# Side-chain variants of a nanobody against a bacterial phosphatase-domain protein

The target was a bacterial phosphotyrosine protein phosphatase I domain-containing protein.

Target sequence: MNHLLFVCSQNRLRSPTAEHVFSAYRSVECMSAGTNNDAEVALSGELVEWADIIFVMEKAHRNKLSSKFKRHLAGKRVICLDIPDDYEYMQEELVQLLKTRVSRHVPDLAAGGLAVHPADMR

Starting nanobody: EVQLVESGGGLVQPGGSLTLSCAASGFTISTYDLAWYRQAPGKKRELVAYIKPTGRTIYMKSVKGRFTISRDNAKNSVYLQMNSLRAEDTAVYYCAARNMLENETYWGQGTLVTVSS

Backbone model:
């Protein structure tokens, strides 16, 4: 099972959207974080180490990840999605952009099917 | 009002055990992601363990095999069993609940765990 980590600056819009969208797939485990110290969930070395693939939204995020967490990144794939800070949380255009660009790098994503979230069972 | 209240912190010797509890009120945890974070002096608040509504768990490497996160939806509570405690586990531990539909995180006040001989 691949561990996917989604990274933007504040962990408020783009990276939480990605976490929510891809948490629906059984084949992956997802987390998200922000590069800024005041992010909702701040990125940490242990979270970087947990990830198999790290998706950043912009080149600036990749640069910050590389400078702050170099020793945790050995052997990990870091992929920039080139998604600007122009979207609201769960905006449909953002969701489709994420699905298109992330799936290129996780080719077996849909093979395990979708997880059923038991929101109404409790 | 929404509240998360942690309990169970205290002073413990290296190698000892503690159980942290977090009781939720004002909302039902069943569809929430739940987590424990910790903040050591002079450091950022960092994830320790995470549990999804499906029951799937995620542990950071520093605690895997020693700590166990669990949820009890009937008691509206989340727990952290901490075994084989080390000095580097000393921190304020925070319970968190994340509403992925509304993209909101609720935080507890924290409970202090001190591991010292």
């Amino acid at each position: 099972m691949n561990h996917l980590l989604f990274v933007c600056s504040q962990n408020r819009l783009r990276s939480p959207t990605a976490e929510h969208v891809f948490s629906a797939y059984r084949s992956v485990e997802c987390m998200s974080a922000g590069t800024n110290n005041d992010a909702e969930v701040a990125l940490s070395g242990e979270l970087v180490e947990w990830a198999d693939i790290i998706f950043v939204m912009e080149k600036a995020h990749r640069n910050k990840l590389s400078s702050k967490f170099k020793r945790h990144l050995a052997g990990k794939r870091v992929i920039c999605l080139d998604i600007p800070d122009d979207y609201e949380y769960m905006q449909e255009e953002l969701v489709q952009l994420l699905k298109t660009r992330v799936s290129r790098h996780v080719p077996d994503l849909a093979a395990g099917g979708l997880a059923v979230h038991p929101a109404d069972m409790r | 009002e929404v509240q998360l209240v942690e309990s169970g912190g205290g002073l413990v010797q290296p190698g000892g055990s503690l159980t942290l509890s977090c009781a939720a009120s004002g909302f039902t945890i069943s569809t929430y992601d739940l987590a424990w974070y910790r903040q050591a002096p002079g450091k950022k608040r960092e994830l320790v363990a995470y549990i999804k509504p499906t029951g799937r768990t995620i542990y950071m490497k520093s605690v895997k095999g020693r700590f166990t996160i669990s949820r009890d939806n009937a008691k509206n509570s989340v727990y952290l069993q901490m075994n084989s405690l080390r000095a580097e586990d000393t921190a304020v531990y925070y319970c968190a609940a994340r509403n992925m539909l509304e993209n909101e995180t609720y935080w507890g006040q924290g409970t202090l765990v001190t591991v010292s001989s």

Every structure and binding outcome described here was predicted by computation, and none was measured.

## Design 1: E104T

Carrying E104T, the binder was predicted to bind the target more readily than the starting nanobody. The mutation replaced an acidic CDR3 side chain with a smaller, neutral one, but neither residue kept a lasting contact with the target. Elsewhere, binder K52 lost its salt bridge to target E19. The contacts therefore did not explain the gain. This design became the current lead.

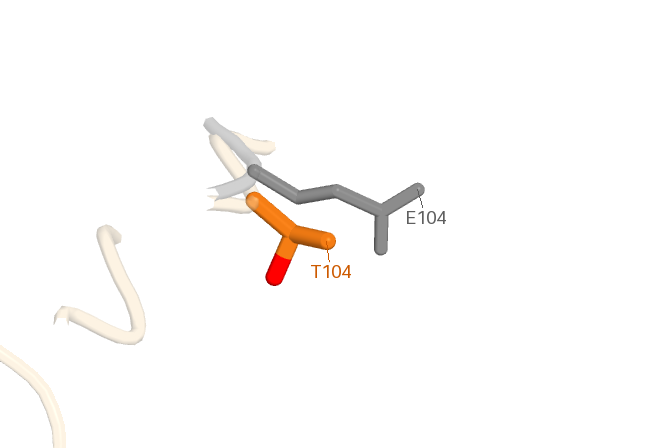
Close-up of E104T, with the old side chain gray and the new one orange; target residues, blue in other close-ups, are too distant to be drawn. Only one of the repeated predictions is pictured each time, with dashes for its possible hydrogen bonds; the description keeps to bonds found in a majority of the models.

## Design 2: T31V/L101W

Following T31V/L101W, the binder was expected to bind less tightly than the current lead. In CDR1, T31 had only grazed target A119, whereas valine rested against target H117 and A119. In CDR3, L101 had brushed target H20, Y89 and R122, whereas tryptophan lay against H20 and H117 and hydrogen-bonded to the latter. The backbone of binder M100 also gained a hydrogen bond to target H20. These closer contacts did not account for the decline, and neither mutation could be blamed alone. Both were dropped.

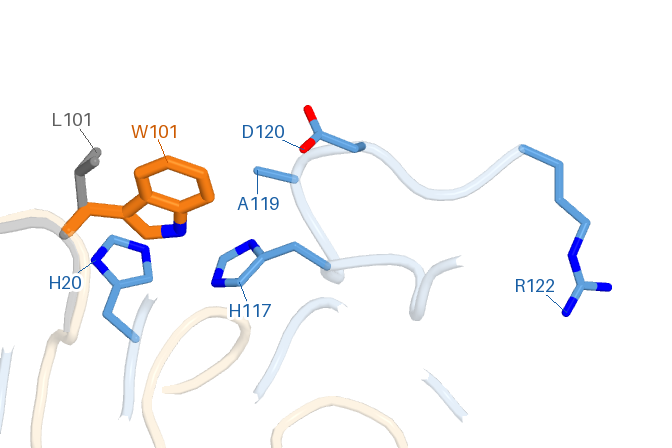
L101W with target H20, H117, A119, D120 and R122.

## Design 3: R56H

With R56H in place, predicted binding was worse. R56 in CDR2 had formed a salt bridge with E29 on a target strand, which histidine hardly reached. In CDR3, R98 exchanged its salt bridge to target E19 for hydrogen bonds to target N11, and M100 settled against target P16. Histidine is shorter than arginine and mostly uncharged, which probably made it a poorer partner for the glutamate. R56 was retained.

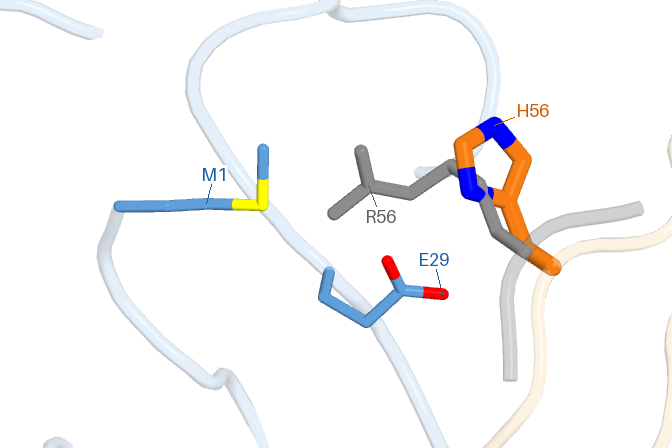
R56H with target M1 and E29.

## Design 4: M100K

Carrying M100K, the binder was computed to bind less readily. M100 in CDR3 had lain against target E19 and H20, with its backbone hydrogen-bonded to target Y89. Lysine preserved these contacts and added a salt bridge to E19 and a hydrogen bond to target S23. A charged group must shed water to enter an interface, and the new bonds may not have repaid that cost. Methionine stayed.

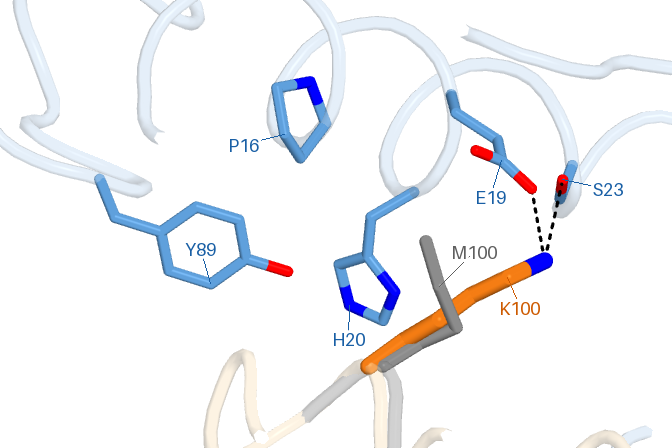
M100K with target P16, E19, H20, S23 and Y89.

## Design 5: Y50T

Following Y50T, the binder was expected to bind about as tightly as the current lead. Threonine at this CDR2 position still met target M31, suggesting that the aromatic ring was dispensable. The charged pairs rearranged: binder K52 switched from target E29 to E19, while binder R98 left E19 and hydrogen-bonded to target N11. With no net benefit, the mutation was not carried forward.

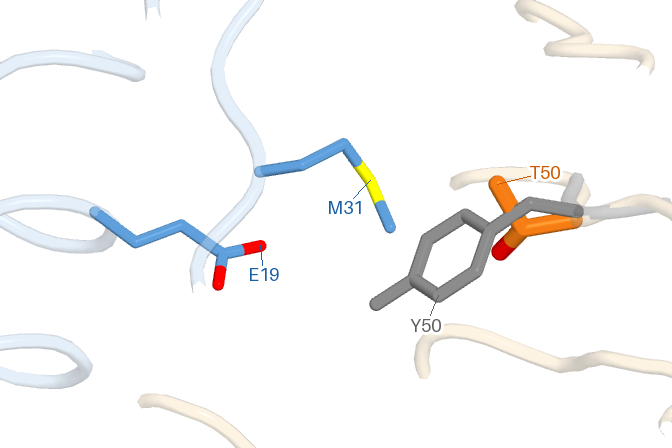
Y50T with target E19 and M31.

## Design 6: N103S

With N103S in place, modelled binding was worse. N103 in CDR3 had hydrogen-bonded to the backbone of target R12 and leaned against target Y89. Serine only skimmed R12, and was probably too short to span the gap to these loop residues.

Binder Y37 also lost contact with target V41, and binder E46 came near the like-charged target E46. Binder K52 again moved from target E29 to E19, and binder R98 from E19 to the backbone of target N11. Asparagine was kept.

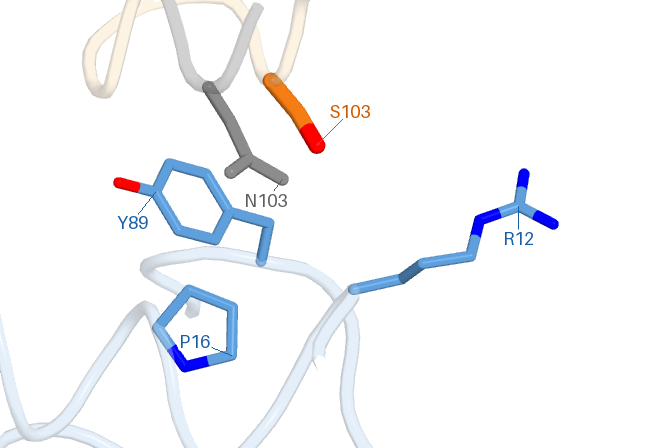
N103S with target R12, P16 and Y89.

## Design 7: R98E/L101W

Carrying R98E/L101W, the binder was predicted to bind far less readily. In the current lead's CDR3, R98 formed a salt bridge with target E19, and L101 lightly touched target H20, Y89 and R122. The variant could not be placed reliably on the target, so its contacts were unknown. Glutamate facing E19 would plausibly turn attraction into repulsion, but a contribution from the bulky tryptophan could not be excluded. Neither mutation was kept.

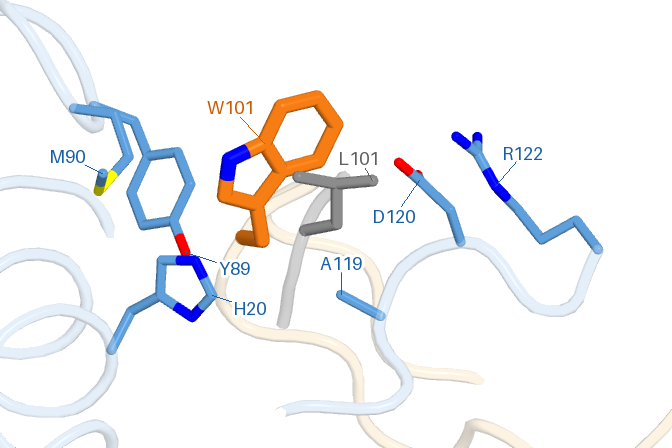
L101W, with the variant laid onto the earlier design's pose, beside target H20, Y89, M90, A119, D120 and R122.

## Design 8: I58Y

Following I58Y, the binder was expected to bind far less tightly. I58 in CDR2 had nestled among target E29, M31 and W50, whereas tyrosine retained only W50. The binder's framework also lost contacts: Y37 with target V41, E46 with target S44, and M60 with target L47. New contacts from binder R56, R98 and M100 to target M1, N11 and P16, respectively, did not compensate. The large, rigid ring probably fitted poorly and displaced the neighbouring surface. Isoleucine was retained.

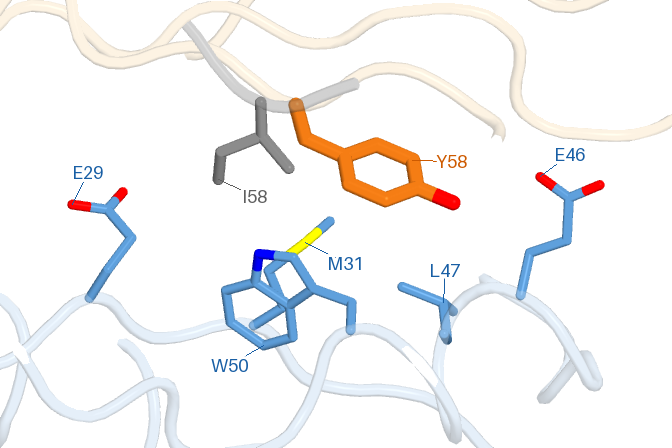
I58Y with target E29, M31, E46, L47 and W50.

## Design 9: L101E

With L101E in place, predicted binding was better. Leucine at this CDR3 position had made only glancing contact with target H20, Y89 and R122, while glutamate formed a hydrogen bond to H20. A hydrophobic side chain earns little unless it is buried, so a polar one may have suited this loosely packed site better. The design, now carrying L101E/E104T, became the current lead.

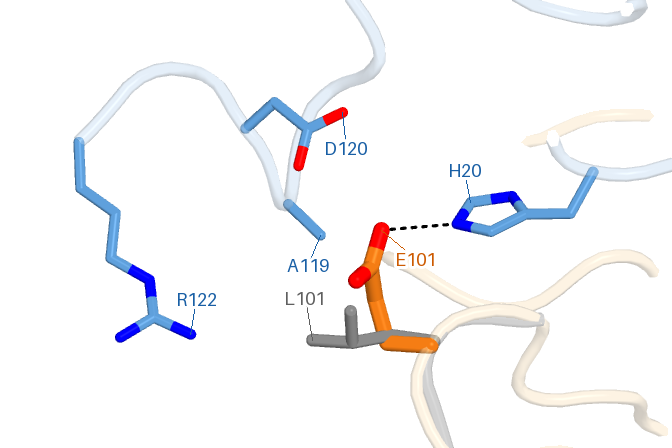
L101E with target H20, A119, D120 and R122.

## Design 10: R98K/N103D

Carrying R98K/N103D, the binder was computed to bind far less readily. These CDR3 positions had supplied the salt bridge to target E19 and the contacts with target R12 and Y89, respectively. No dependable model of the new complex emerged. Both mutations looked conservative, but lysine lacks arginine's broad guanidinium group, and aspartate replaces asparagine's hydrogen-bond donor with a negative charge. Either difference could have mattered, and both mutations were discarded.

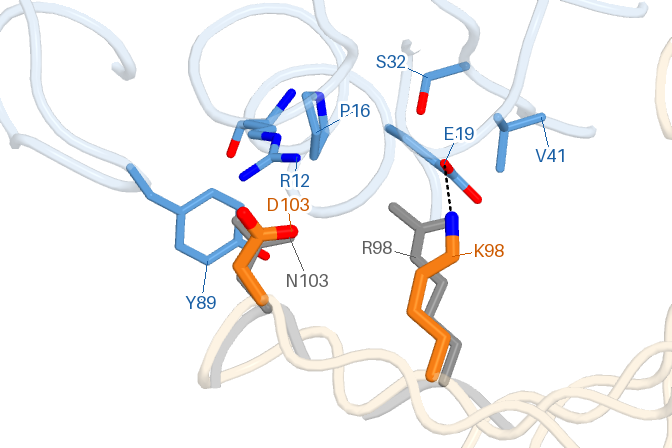
R98K/N103D with target R12, P16, E19, S32, V41 and Y89.

## Design 11: E101K

Following E101K, the binder was expected to bind about as tightly as the current lead. Lysine gave up the hydrogen bond to target H20 and brought its positive charge near target R122, yet at no evident cost. This suggested that the gain in design 9 owed more to replacing leucine with a long polar residue than to a particular bond or charge. The current lead kept E101.

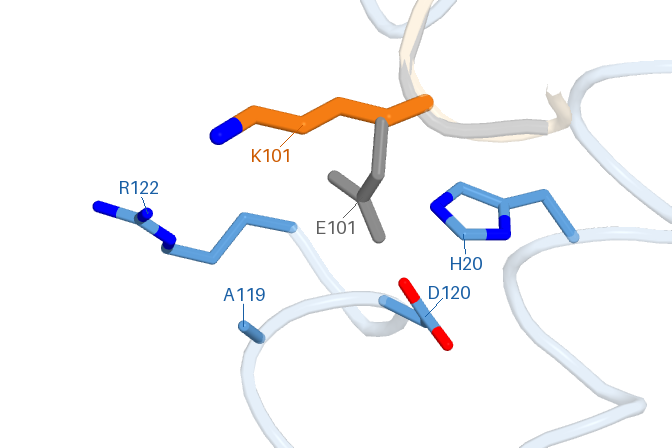
E101K with target H20, A119, D120 and R122.

## Design 12: Y50V/N103E

With Y50V/N103E in place, modelled binding was worse. Valine preserved the CDR2 contact with target M31. In CDR3, glutamate lost asparagine's hydrogen bond to the target R12 backbone and its contact with target Y89, merely brushing target R12, L13 and E40.

Binder Y37, E46 and I58 parted from target V41, S44 and E29, respectively. Meanwhile, binder K52 gained a salt bridge to target E19, and binder R56 hydrogen-bonded to the backbones of target S23 and Y25. Designs 5 and 6 made N103E the likelier cause, although it was not tested alone. The current lead was unchanged.

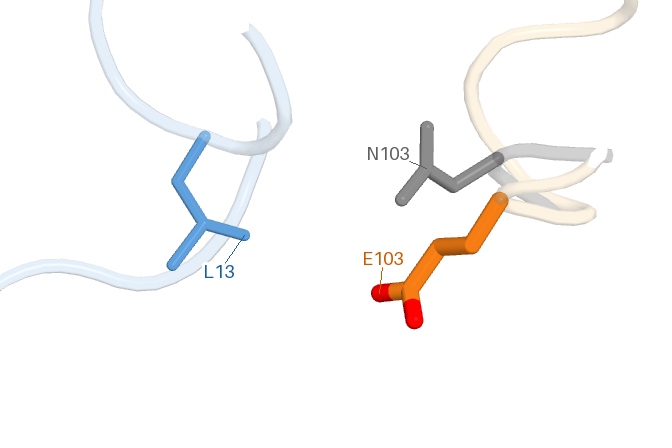
N103E, with the old binder laid onto the new pose, beside target L13.

## Design 13: Y59F

Carrying Y59F, the binder was predicted to bind much as before. Tyrosine and phenylalanine at this CDR2 position both made only marginal contact with target W50. The hydroxyl group that distinguishes them apparently contributed little to the interface, and the mutation was not adopted.

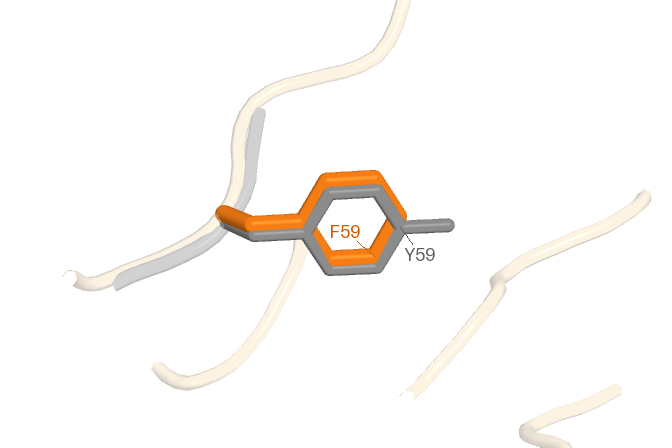
Y59F, with no target residue near enough to be drawn.

## Design 14: P53V/T54S

Following P53V/T54S, the binder was expected to bind more tightly. In CDR2, P53 had rested against target P118, which T54 had just touched. Afterwards, V53 only grazed target R122, and S54 had no persistent partner. Binder D33, however, no longer sat close to the like-charged target E19. The altered loop may have eased that repulsion, but the gain could not be assigned to either mutation alone. Both joined L101E/E104T in the current lead.

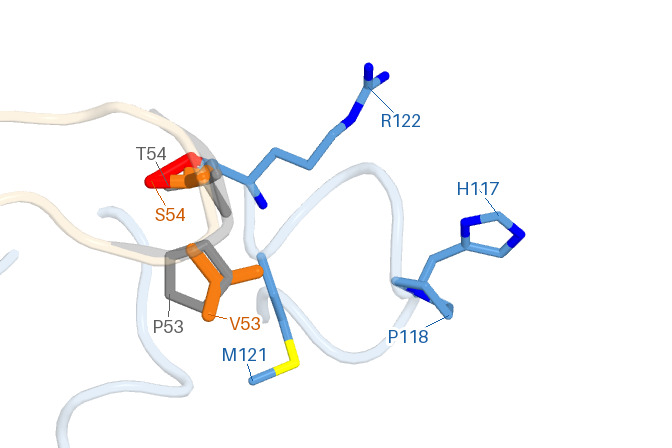
P53V/T54S with target H117, P118, M121 and R122.

## Design 15: R98Y

With R98Y in place, predicted binding was far worse. The mutation removed the CDR3 arginine that paired with target E19, and the variant's position on the target became too uncertain to assign contacts. Unlike designs 7 and 10, this one isolated position 98. A rigid, neutral ring probably could replace neither the charge nor the flexible reach of arginine, which was retained.

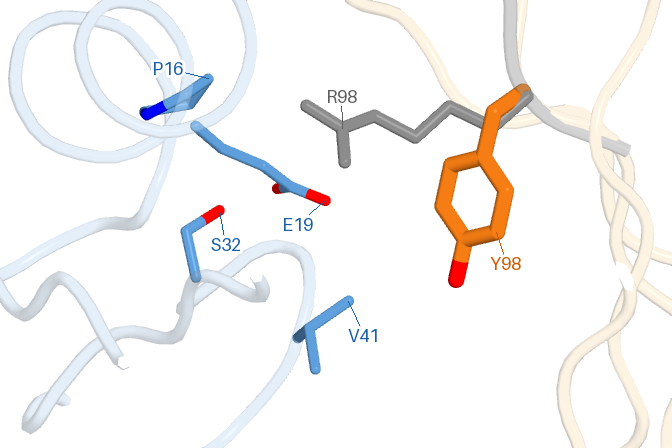
R98Y, with the variant laid onto the earlier design's pose, beside target P16, E19, S32 and V41.

## Design 16: S54D

Carrying S54D, the binder was computed to bind about as readily as before. Neither serine nor aspartate at this CDR2 position engaged the target consistently, so the added charge probably remained in water, where it had little effect. The current lead kept S54.

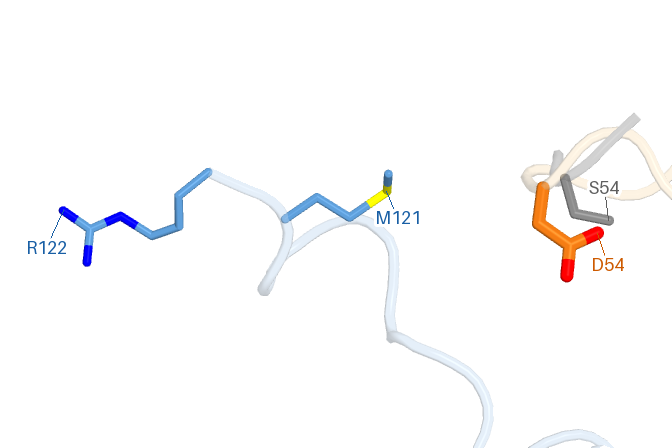
S54D with target M121 and R122.

## Design 17: R98H

Following R98H, the binder was expected to bind less tightly. Histidine lost the salt bridge to target E19 and found no stable partner in its place. Binder K52 gained a hydrogen bond to the backbone of target C30, while binder R56 and M100 pressed against target E29 and S23, respectively. The decline was smaller than with tyrosine, perhaps because the smaller ring was easier to accommodate. Arginine again stayed.

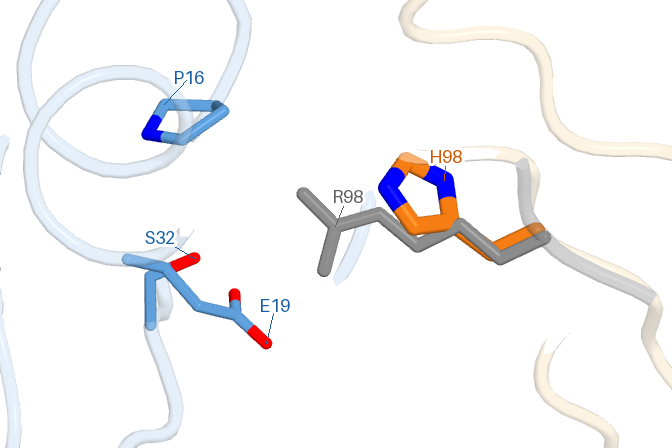
R98H with target P16, E19 and S32.

## Design 18: T105H

With T105H in place, modelled binding was about the same. T105 in CDR3 had scarcely reached E40 in a target loop, whereas histidine lay against it. The added contact may have been too peripheral to matter, and the mutation was not carried forward.

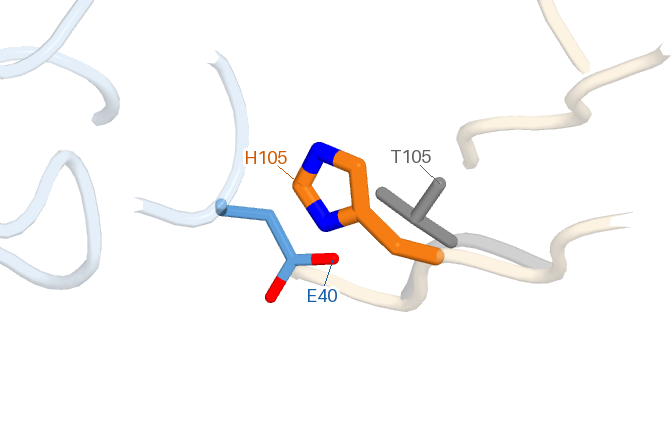
T105H with target E40.

## The final design and what the target favors

Design 14 was the best of the series. It carried P53V/T54S/L101E/E104T, had a confidently modelled interface, and was predicted to bind far better than the starting nanobody.

Final sequence: EVQLVESGGGLVQPGGSLTLSCAASGFTISTYDLAWYRQAPGKKRELVAYIKVSGRTIYMKSVKGRFTISRDNAKNSVYLQMNSLRAEDTAVYYCAARNMEENTTYWGQGTLVTVSS

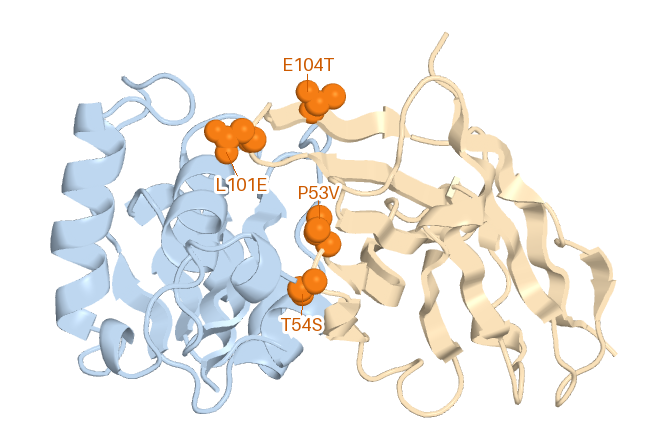
The whole final complex, with the target pale blue, the binder pale orange and the side chains that differ from the start shown as orange spheres.

In CDR3, the predictions favored arginine at 98 to pair with target E19, methionine at 100 to lie along target E19 and H20, and asparagine at 103 to meet the target R12 backbone and Y89. In CDR2, they favored a long, positive arginine at 56 for target E29, which binder K52 also engaged, and a compact, hydrophobic isoleucine at 58 for target E29, M31 and W50.

The framework completed the modelled interface, although its preferences were not tested. Binder M60, K61 and S62 held the target helix bearing E46, L47, E49 and W50. Binder Y37, K44, E46 and W107 met target loop residues V41, N37, S44 and E40, respectively.

The gains came at the binder's more loosely engaged positions, where the predictions favored a long polar residue of either charge at 101, threonine over glutamate at 104, and valine with serine at 53 and 54. Binder positions 50, 54, 59 and 105 tolerated the single mutations tried. The predictions argued against replacing R98, shortening R56 or N103, introducing lysine at 100, or placing a bulky ring at 58. Additional contacts alone were no assurance of better predicted binding.